# A minibinder against a cupin domain-containing protein

The starting design is a 69-residue minibinder with two helices, the second of which lies across strands and loops of its target, a cupin domain-containing protein.

Target sequence: MQVRKISEVEKEPAAGPLFTSDDVARQPLAPDSNDFNVSVVSFGVGVRNKFHYHESDQLLIVTEGRGVVVTESGDRAEVEAGDVVFAPAGEKHWHGSLPDTSFAHITVTRKGGQTTQTEE

Starting design: SEEEAKKIGLEILDEIQKDFDDFLDDINEKYGSGDSDVSKIIAELVKKIRGNFSIIIYDLKVLVLNPDR

Predicted starting complex, target first:
């Protein structure tokens, strides 16, 4: 059994082609899990990822600030700390902080599952 | 004031988003709701347009709030 306090996990840069800005950090929460990919992802003000989908289901558990989640089907939801978002496997979406706030969430996906970016 | 201009800009973008979503919903209802091949193509086009437009609106909101960005 491992217990981690999120506030004590070091934030790592998470910049890459999936994000619109370098103002993104990640905190791995269960790196030793064989089954779960679990991290906090922190978005700076007005930062989003690009349209993508996951091979597995994804849970987003909002821990700080306010964000927006938008699907290719046209669903759009503003979310805040305490909200849980379920994104089914294969659902094309993007999410990020609101344009005037920052945003952080825990992501849970299947370990080893592929993420496919569909926005240039 | 600069603060008032930002608020008005965000309200304008929200109105544009809503009006365009309503327009796309109308197009989808009229042309994209059936089971024909044509209806499926129209529904898929509406999804693409809506997705791209939501990105444009979000990016413009960021620019309104942070014009040096």

All structures here are computed, and every binding outcome is a prediction from a modelled interface, not a measurement.

On binder helix 2, Ile55 and Tyr58 sit against target Arg48 and Trp94, and Asp59 forms a salt bridge with that arginine. Farther along, binder Lys61, Val62 and Leu65 gather around target Pro99. Earlier in the helix, Glu44, Lys47 and Arg50 face the target stretch from Glu72 to Gly74. Binder helix 1 reaches target Arg76 through Gln17 and Asp21.

Each variant is made from, and compared with, the best design so far, called the reference. All substitutions are in the binder.

## The helix 2 face and the contact with target Arg76

The first variant combines Asp21Gln, Arg50Leu, Ile55Val and Val62Met. In the reference, Asp21 pairs with target Arg76, Arg50 rests on target Gly74, Ile55 touches target Arg48, Phe51, Trp94 and Glu119, and Val62 meets target Gly46 and Pro99. After these substitutions, the binder is predicted to hold the target far more loosely than the reference does. It has no reliable docked position, so new contacts cannot be read. Losing a salt bridge and shortening a central hydrophobic side chain may both contribute.

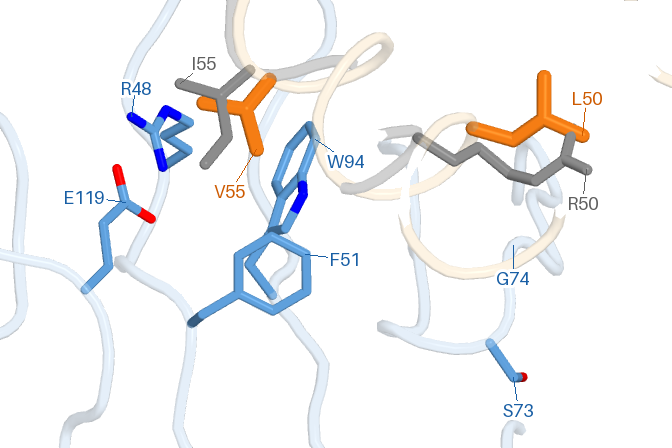
Ile55Val and Arg50Leu near target Arg48, Phe51, Gly74 and Trp94, with old side chains in gray, new ones in orange and target residues in blue. Each close-up shows one of several predicted models, with close polar atoms joined by dashes; the description keeps to bonds found in a majority of the models.

Ser54Leu enlarges a residue that only grazes target Val70 and Trp94. Next to the reference, this variant is predicted to bind about equally well, and it is not kept. Leu54 lies against target Val70 and Arg76, but binder Gln17 and Asp21 lose their contacts with that arginine. The gains and losses plausibly cancel.

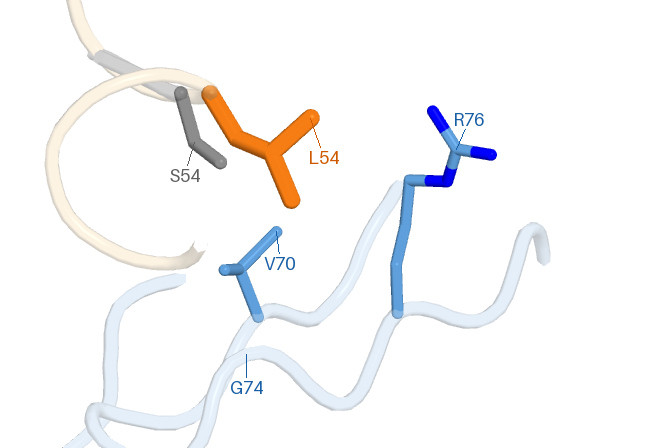
Ser54Leu beside target Val70, Gly74 and Arg76.

Gln17Asp puts a shorter, acidic side chain where glutamine leans on target Arg76. The expected effect on affinity is strongly detrimental. An acid near an arginine looks favorable, but the binder can no longer be placed with confidence, and no contacts are available to explain the loss.

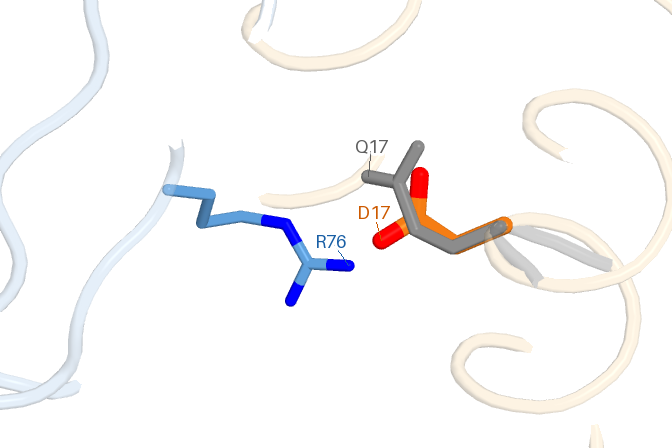
Gln17Asp and target Arg76, with the variant laid onto the reference's pose.

Asp21Tyr, Arg50Ser, Ser54Met and Tyr58Leu come together. The first three alter contacts with target Arg76, Gly74 and, faintly, Val70 and Trp94. Tyr58 lies among target Gly46, Arg48, Val68, Trp94 and Pro99, and hydrogen-bonds to the target backbone at Gly46, Val47 and Ser97. With these changes, the modelled hold on the target is far looser than the reference's, and no dependable arrangement emerges. Leucine has neither tyrosine's ring nor its hydroxyl, which makes Tyr58Leu a likely contributor, though it is not isolated.

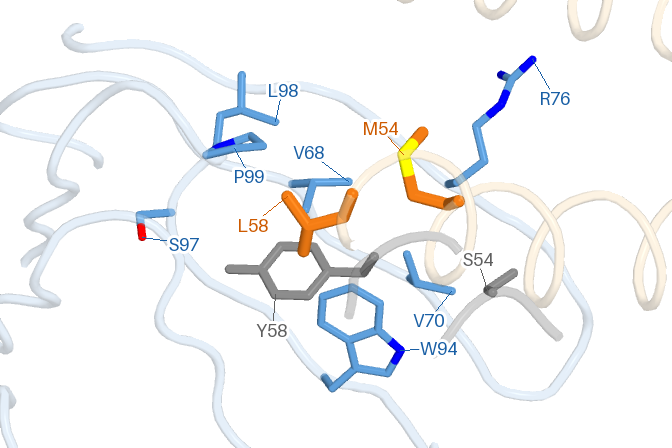
Tyr58Leu and Ser54Met among target Val68, Val70, Arg76, Trp94 and Pro99.

## Along helix 2 and into the binder's tail

Asp37Glu lengthens an acidic residue on helix 2 that has no lasting contact with the target. Compared with the reference, the variant is expected to bind about as well. Glu37 also finds no partner, which probably explains the indifference, and Asp37 stays.

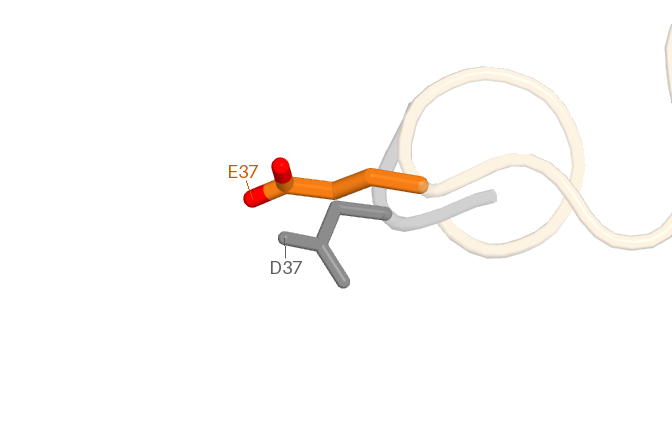
Asp37Glu, with no target residue close enough to be drawn.

The next variant carries Glu44Arg, Lys47Ser, Asp59Glu and Val62Gln. Glu44 sits near the like charge of target Glu72, Lys47 touches target Glu72 and Ser73, Asp59 pairs with target Arg48, and Val62 covers target Gly46 and Pro99. The predicted effect on affinity is detrimental, and the binder's placement becomes uncertain. Any relief of repulsion at position 44 may be outweighed by lost packing at positions 47 and 62.

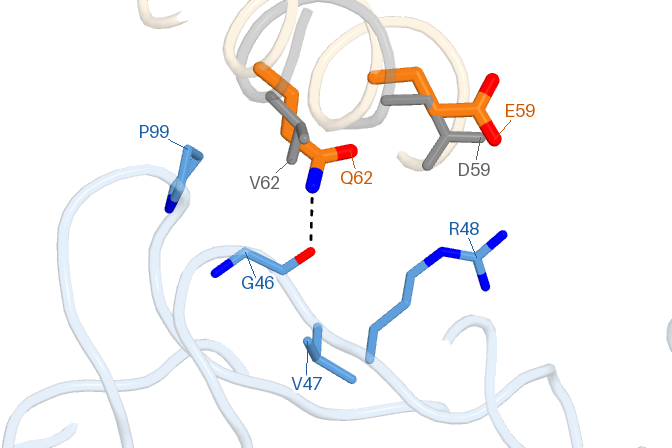
Val62Gln and Asp59Glu near target Gly46, Val47, Arg48 and Pro99.

Gln17Asp, Ile55Leu, Asp59Glu and Asn66His are made together. Gln17 touches target Arg76, Ile55 occupies the patch around target Phe51 and Trp94, Asp59 bridges to target Arg48, and Asn66, in the tail, has no steady partner. After these substitutions, the binder is predicted to hold the target far more tightly, and this variant becomes the reference.

Asp17 now forms the salt bridge with target Arg76 in place of binder Asp21. Leu55 lies against target Arg48, Phe51 and Trp94, Glu59 keeps the bridge to Arg48, and His66 hydrogen-bonds to the backbone of target Pro99. Binder Ser54 and Tyr58 gain contacts with target Val70 and Leu98 respectively, while binder Glu44 and Lys47 no longer meet target Glu72. No one substitution can take the credit. Since Gln17Asp alone is strongly unfavorable, its value seems to depend on the others, perhaps through a small shift in how the binder sits.

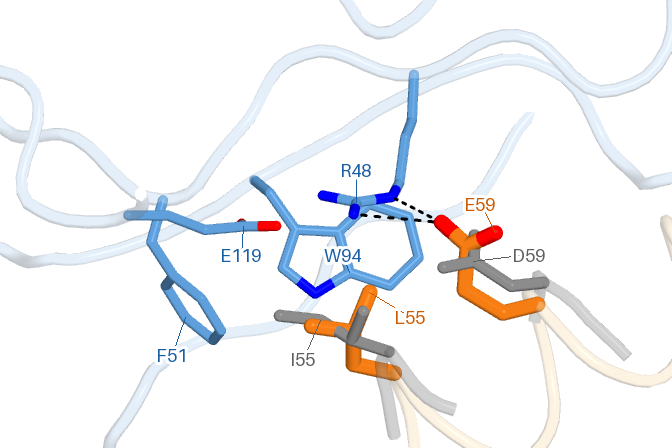
Ile55Leu and Asp59Glu with target Arg48, Phe51, Trp94 and Glu119.

## The target's Glu72 and Pro99 loops

Lys48Leu, Arg50Met, Gly51Tyr and Tyr58Leu all fall on helix 2. In the new reference, binder Lys48 pairs with target Glu72, Arg50 rests on target Gly74, Gly51 skims target Phe51 and the residues around Glu72, and Tyr58 fills its site beside target Trp94. Next to the reference, the variant is computed to bind far worse, with no trustworthy docking. Removal of Tyr58, loss of a salt bridge and crowding at binder position 51 are all possible causes.

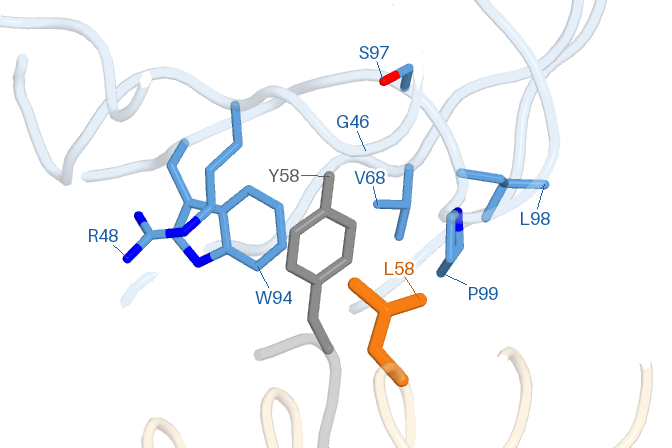
Tyr58Leu among target Gly46, Arg48, Val68, Trp94 and Pro99.

Leu65Glu puts a charge on a residue that lies against target Pro99 and Asp100. The expected effect on affinity is detrimental. Glu65 still reaches the proline, but its carboxylate is close to that of target Asp100, so repulsion is the likely cost.

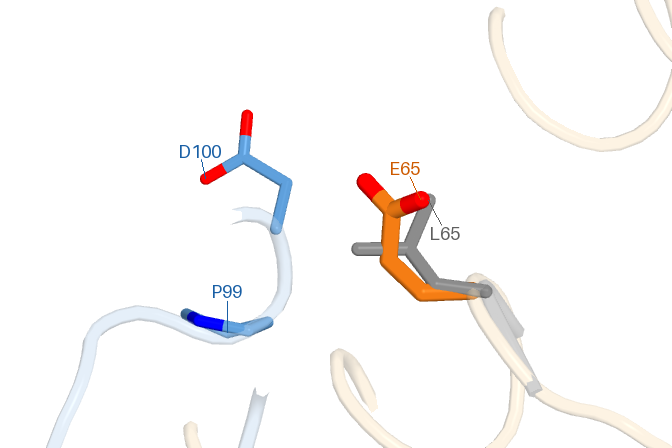
Leu65Glu beside target Pro99 and Asp100.

## The target's aromatic patch and Arg76

Lys48Leu, Ser54Asp, Leu55Tyr and Arg69Lys form the next variant. Lys48 bridges to target Glu72, Ser54 touches target Val70, Leu55 covers target Arg48, Phe51 and Trp94, and Arg69 hydrogen-bonds to the backbone of target Val45. After these changes, the predicted hold is far looser than the reference's. Asp54 gains a salt bridge with target Arg76, Tyr55 extends to target Glu119 and Lys69 keeps the backbone bond, but Leu48 only brushes target Glu72. The lost charge pair, or the cost of burying polar groups at positions 54 and 55, may outweigh the added contacts.

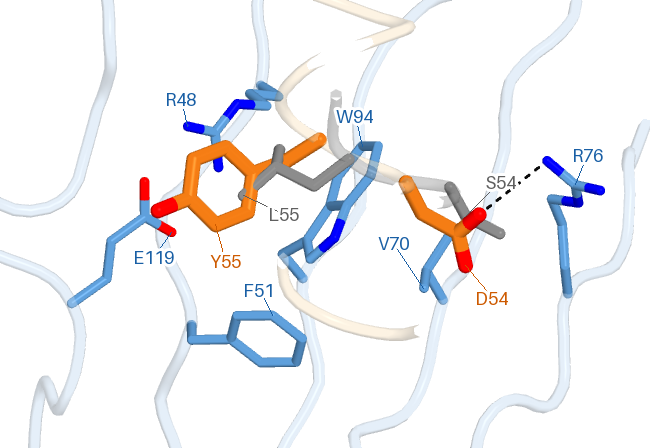
Leu55Tyr and Ser54Asp with target Arg48, Phe51, Val70, Arg76 and Trp94.

Asp17Gln restores the starting residue where aspartate now pairs with target Arg76. Set against the reference, this variant is predicted to bind worse. Gln17 hardly reaches the arginine. The salt bridge therefore appears useful in this background, although the starting design favors glutamine at the same position.

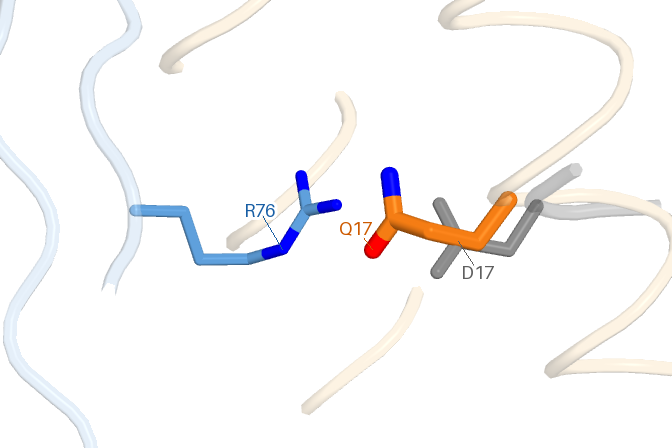
Asp17Gln beside target Arg76.

Asp17Phe, Lys47His, Tyr58Leu and His66Val span the interface. Asp17 pairs with target Arg76, Lys47 touches target Ser73, and Tyr58 and His66 both hydrogen-bond to the target backbone. The modelled effect on affinity is strongly detrimental, and the bound geometry is unresolved. The new side chains at positions 17, 58 and 66 are all nonpolar, so several polar interactions are probably lost at once.

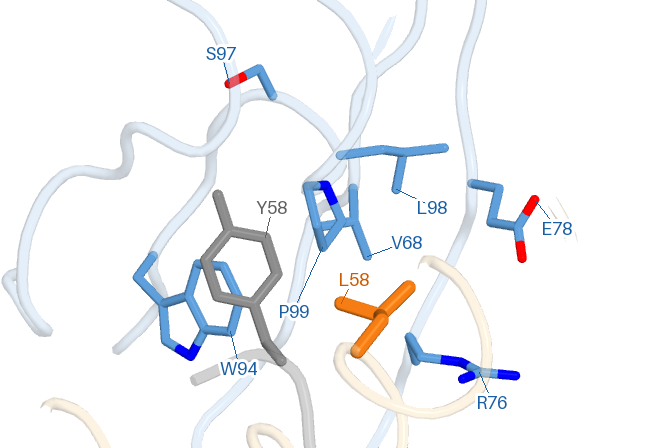
Tyr58Leu with target Val68, Trp94, Ser97, Leu98 and Pro99.

Another variant joins Asp17Val, Leu55His, Lys61Glu and Arg69Met. On the target, the old residues contact Arg76, the patch around Trp94, Pro99 and the Val45 backbone, respectively. With these substitutions, the binder is expected to hold on more loosely than the reference does. His55 stays on the patch and reaches target Glu119, and Glu61 still touches target Pro99. However, Val17 loses the salt bridge, Met69 loses the backbone bond, and binder Glu59 ends up near the like charge of target Glu119. These costs seem to exceed the value of a new hydrogen bond between binder Ser54 and target Trp94.

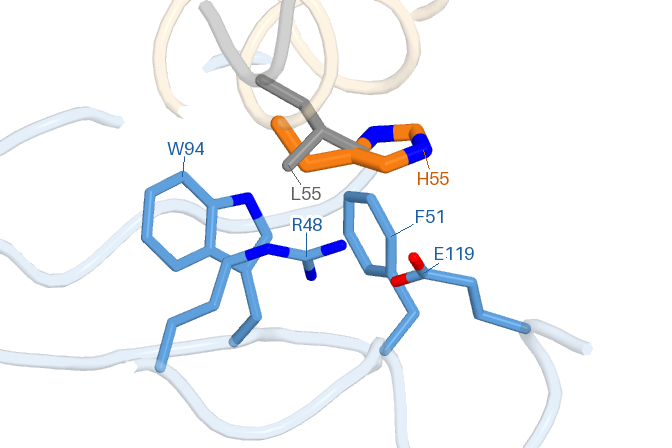
Leu55His among target Arg48, Phe51, Trp94 and Glu119.

## The target backbone at Thr71, Ser97 and Pro99

Gly51Ser adds a small side chain where the binder only skims target Phe51, Val70, Thr71, Glu72 and Gly74. Next to the reference, the variant is predicted to bind better, and it becomes the new reference. Ser51 hydrogen-bonds to the backbone of target Thr71 and rests against target Glu72. Serine appears small enough to fit the gap while supplying a polar partner, and replacing glycine may also steady the helix.

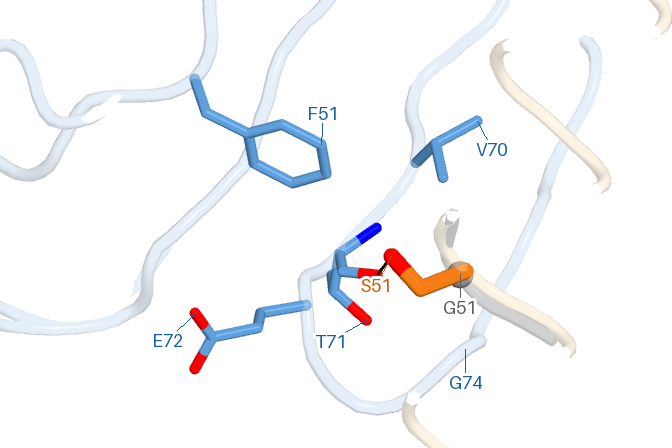
Gly51Ser with target Phe51, Val70, Thr71, Glu72 and Gly74.

Asp17Gln, Ser51Arg, Lys61Ala and His66Asn are combined next. Asp17 pairs with target Arg76, Ser51 bonds to target Thr71, and Lys61 and His66 both engage target Pro99. The computed effect on affinity is strongly detrimental. Arg51 trades the backbone bond for a salt bridge with target Glu72 and contact with target Phe51. Gln17 hydrogen-bonds to target Arg76 and Ala61 still touches the proline, but Asn66 has no stable partner. The new charge pair apparently cannot make up for the lost bridge and backbone bonds.

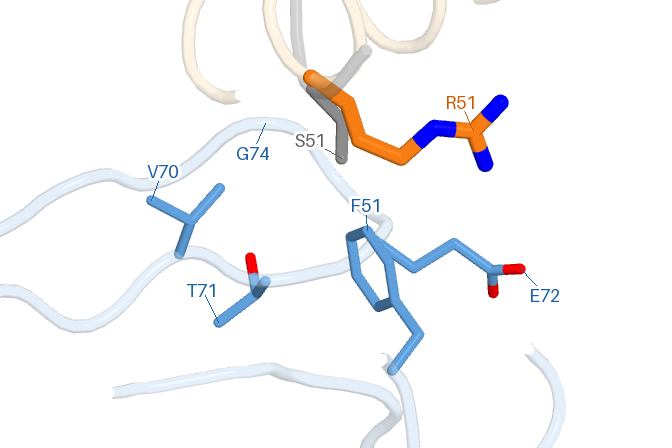
Ser51Arg near target Phe51, Thr71 and Glu72.

Tyr58Val changes only the residue that nestles among target Gly46, Arg48, Val68, Trp94, Leu98 and Pro99 and, in this reference, bonds to the target backbone at Val47 and Ser97. After the substitution, the binder is predicted to hold on far more loosely, and it has no convincing position on the target. Valine is probably too short to fill the site and has no hydroxyl to offer. This agrees with the large losses in every variant containing Tyr58Leu.

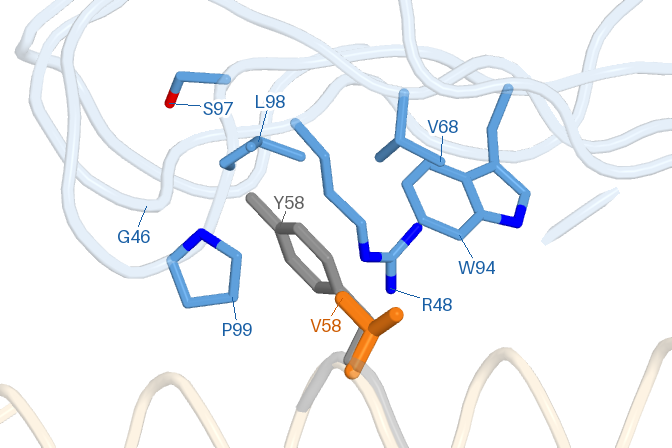
Tyr58Val laid onto the reference's pose, with target Gly46, Arg48, Trp94, Ser97 and Pro99.

His66Gly removes the side chain of the tail residue that hydrogen-bonds to the backbone of target Pro99. Compared with the reference, the variant is expected to bind far worse. Gly66 makes no lasting contact, and binder Arg69 also loses its bonds to the target backbone at Val45 and Gly46. Histidine may hold the whole tail in place, whereas flexible glycine lets it drift.

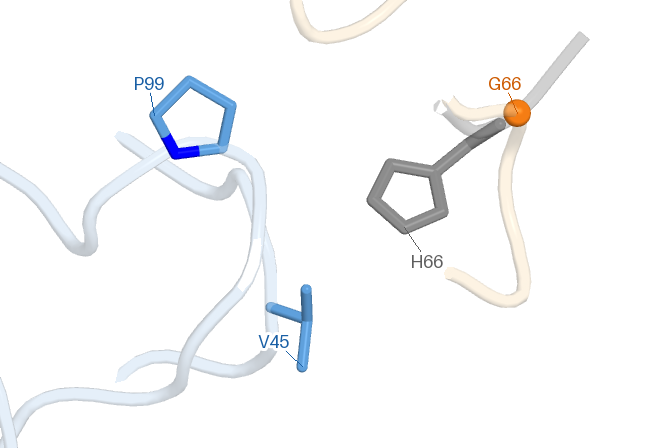
His66Gly with target Val45 and Pro99.

Ser51Tyr puts an aromatic ring where serine bonds to target Thr71 and touches target Glu72. The predicted effect on affinity is strongly detrimental. Binder Tyr51 contacts target Phe51 and Glu72, but the backbone bond is gone. The space probably suits only a small residue, which also fits the combined variants carrying tyrosine or arginine here.

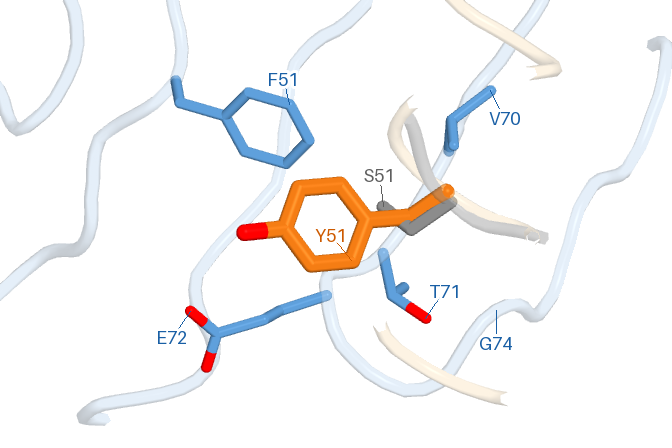
Ser51Tyr near target Phe51, Val70, Thr71 and Glu72.

## The interface as a whole

The best design overall carries Gln17Asp, Gly51Ser, Ile55Leu, Asp59Glu and Asn66His. It is predicted to bind far better than the starting design, and its interface is modelled with confidence.

Final design: SEEEAKKIGLEILDEIDKDFDDFLDDINEKYGSGDSDVSKIIAELVKKIRSNFSLIIYELKVLVLHPDR

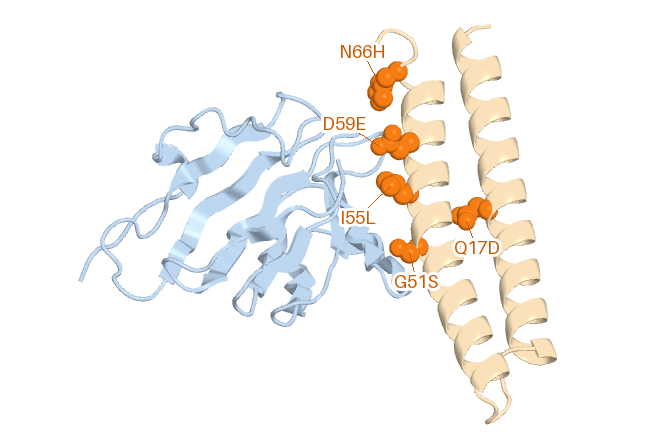
The final complex, with the target in pale blue, the binder in pale orange and side chains that differ from the start as orange spheres.

The predictions favor a binder that combines close packing with hydrogen bonds to the target backbone. Single substitutions give the clearest support to tyrosine at binder position 58, beside target Trp94; serine at 51, against target Thr71; and histidine at 66, which bonds to target Pro99 and seems to keep binder Arg69 engaged.

Leucine at 55 on the aromatic patch and glutamate at 59 facing target Arg48 belong to the favored combination, though neither is tested alone. Aspartate at 17, facing target Arg76, is favored in that combination but not in the starting design. Binder Lys61, Val62 and Leu65 complete the packing around target Pro99.

The predictions disfavor smaller aliphatic residues at 58, bulky ones at 51, glycine at 66, and an acid at 65 next to target Asp100. Added contacts bring no assured gain in predicted affinity when they come at the expense of a backbone hydrogen bond or an existing salt bridge.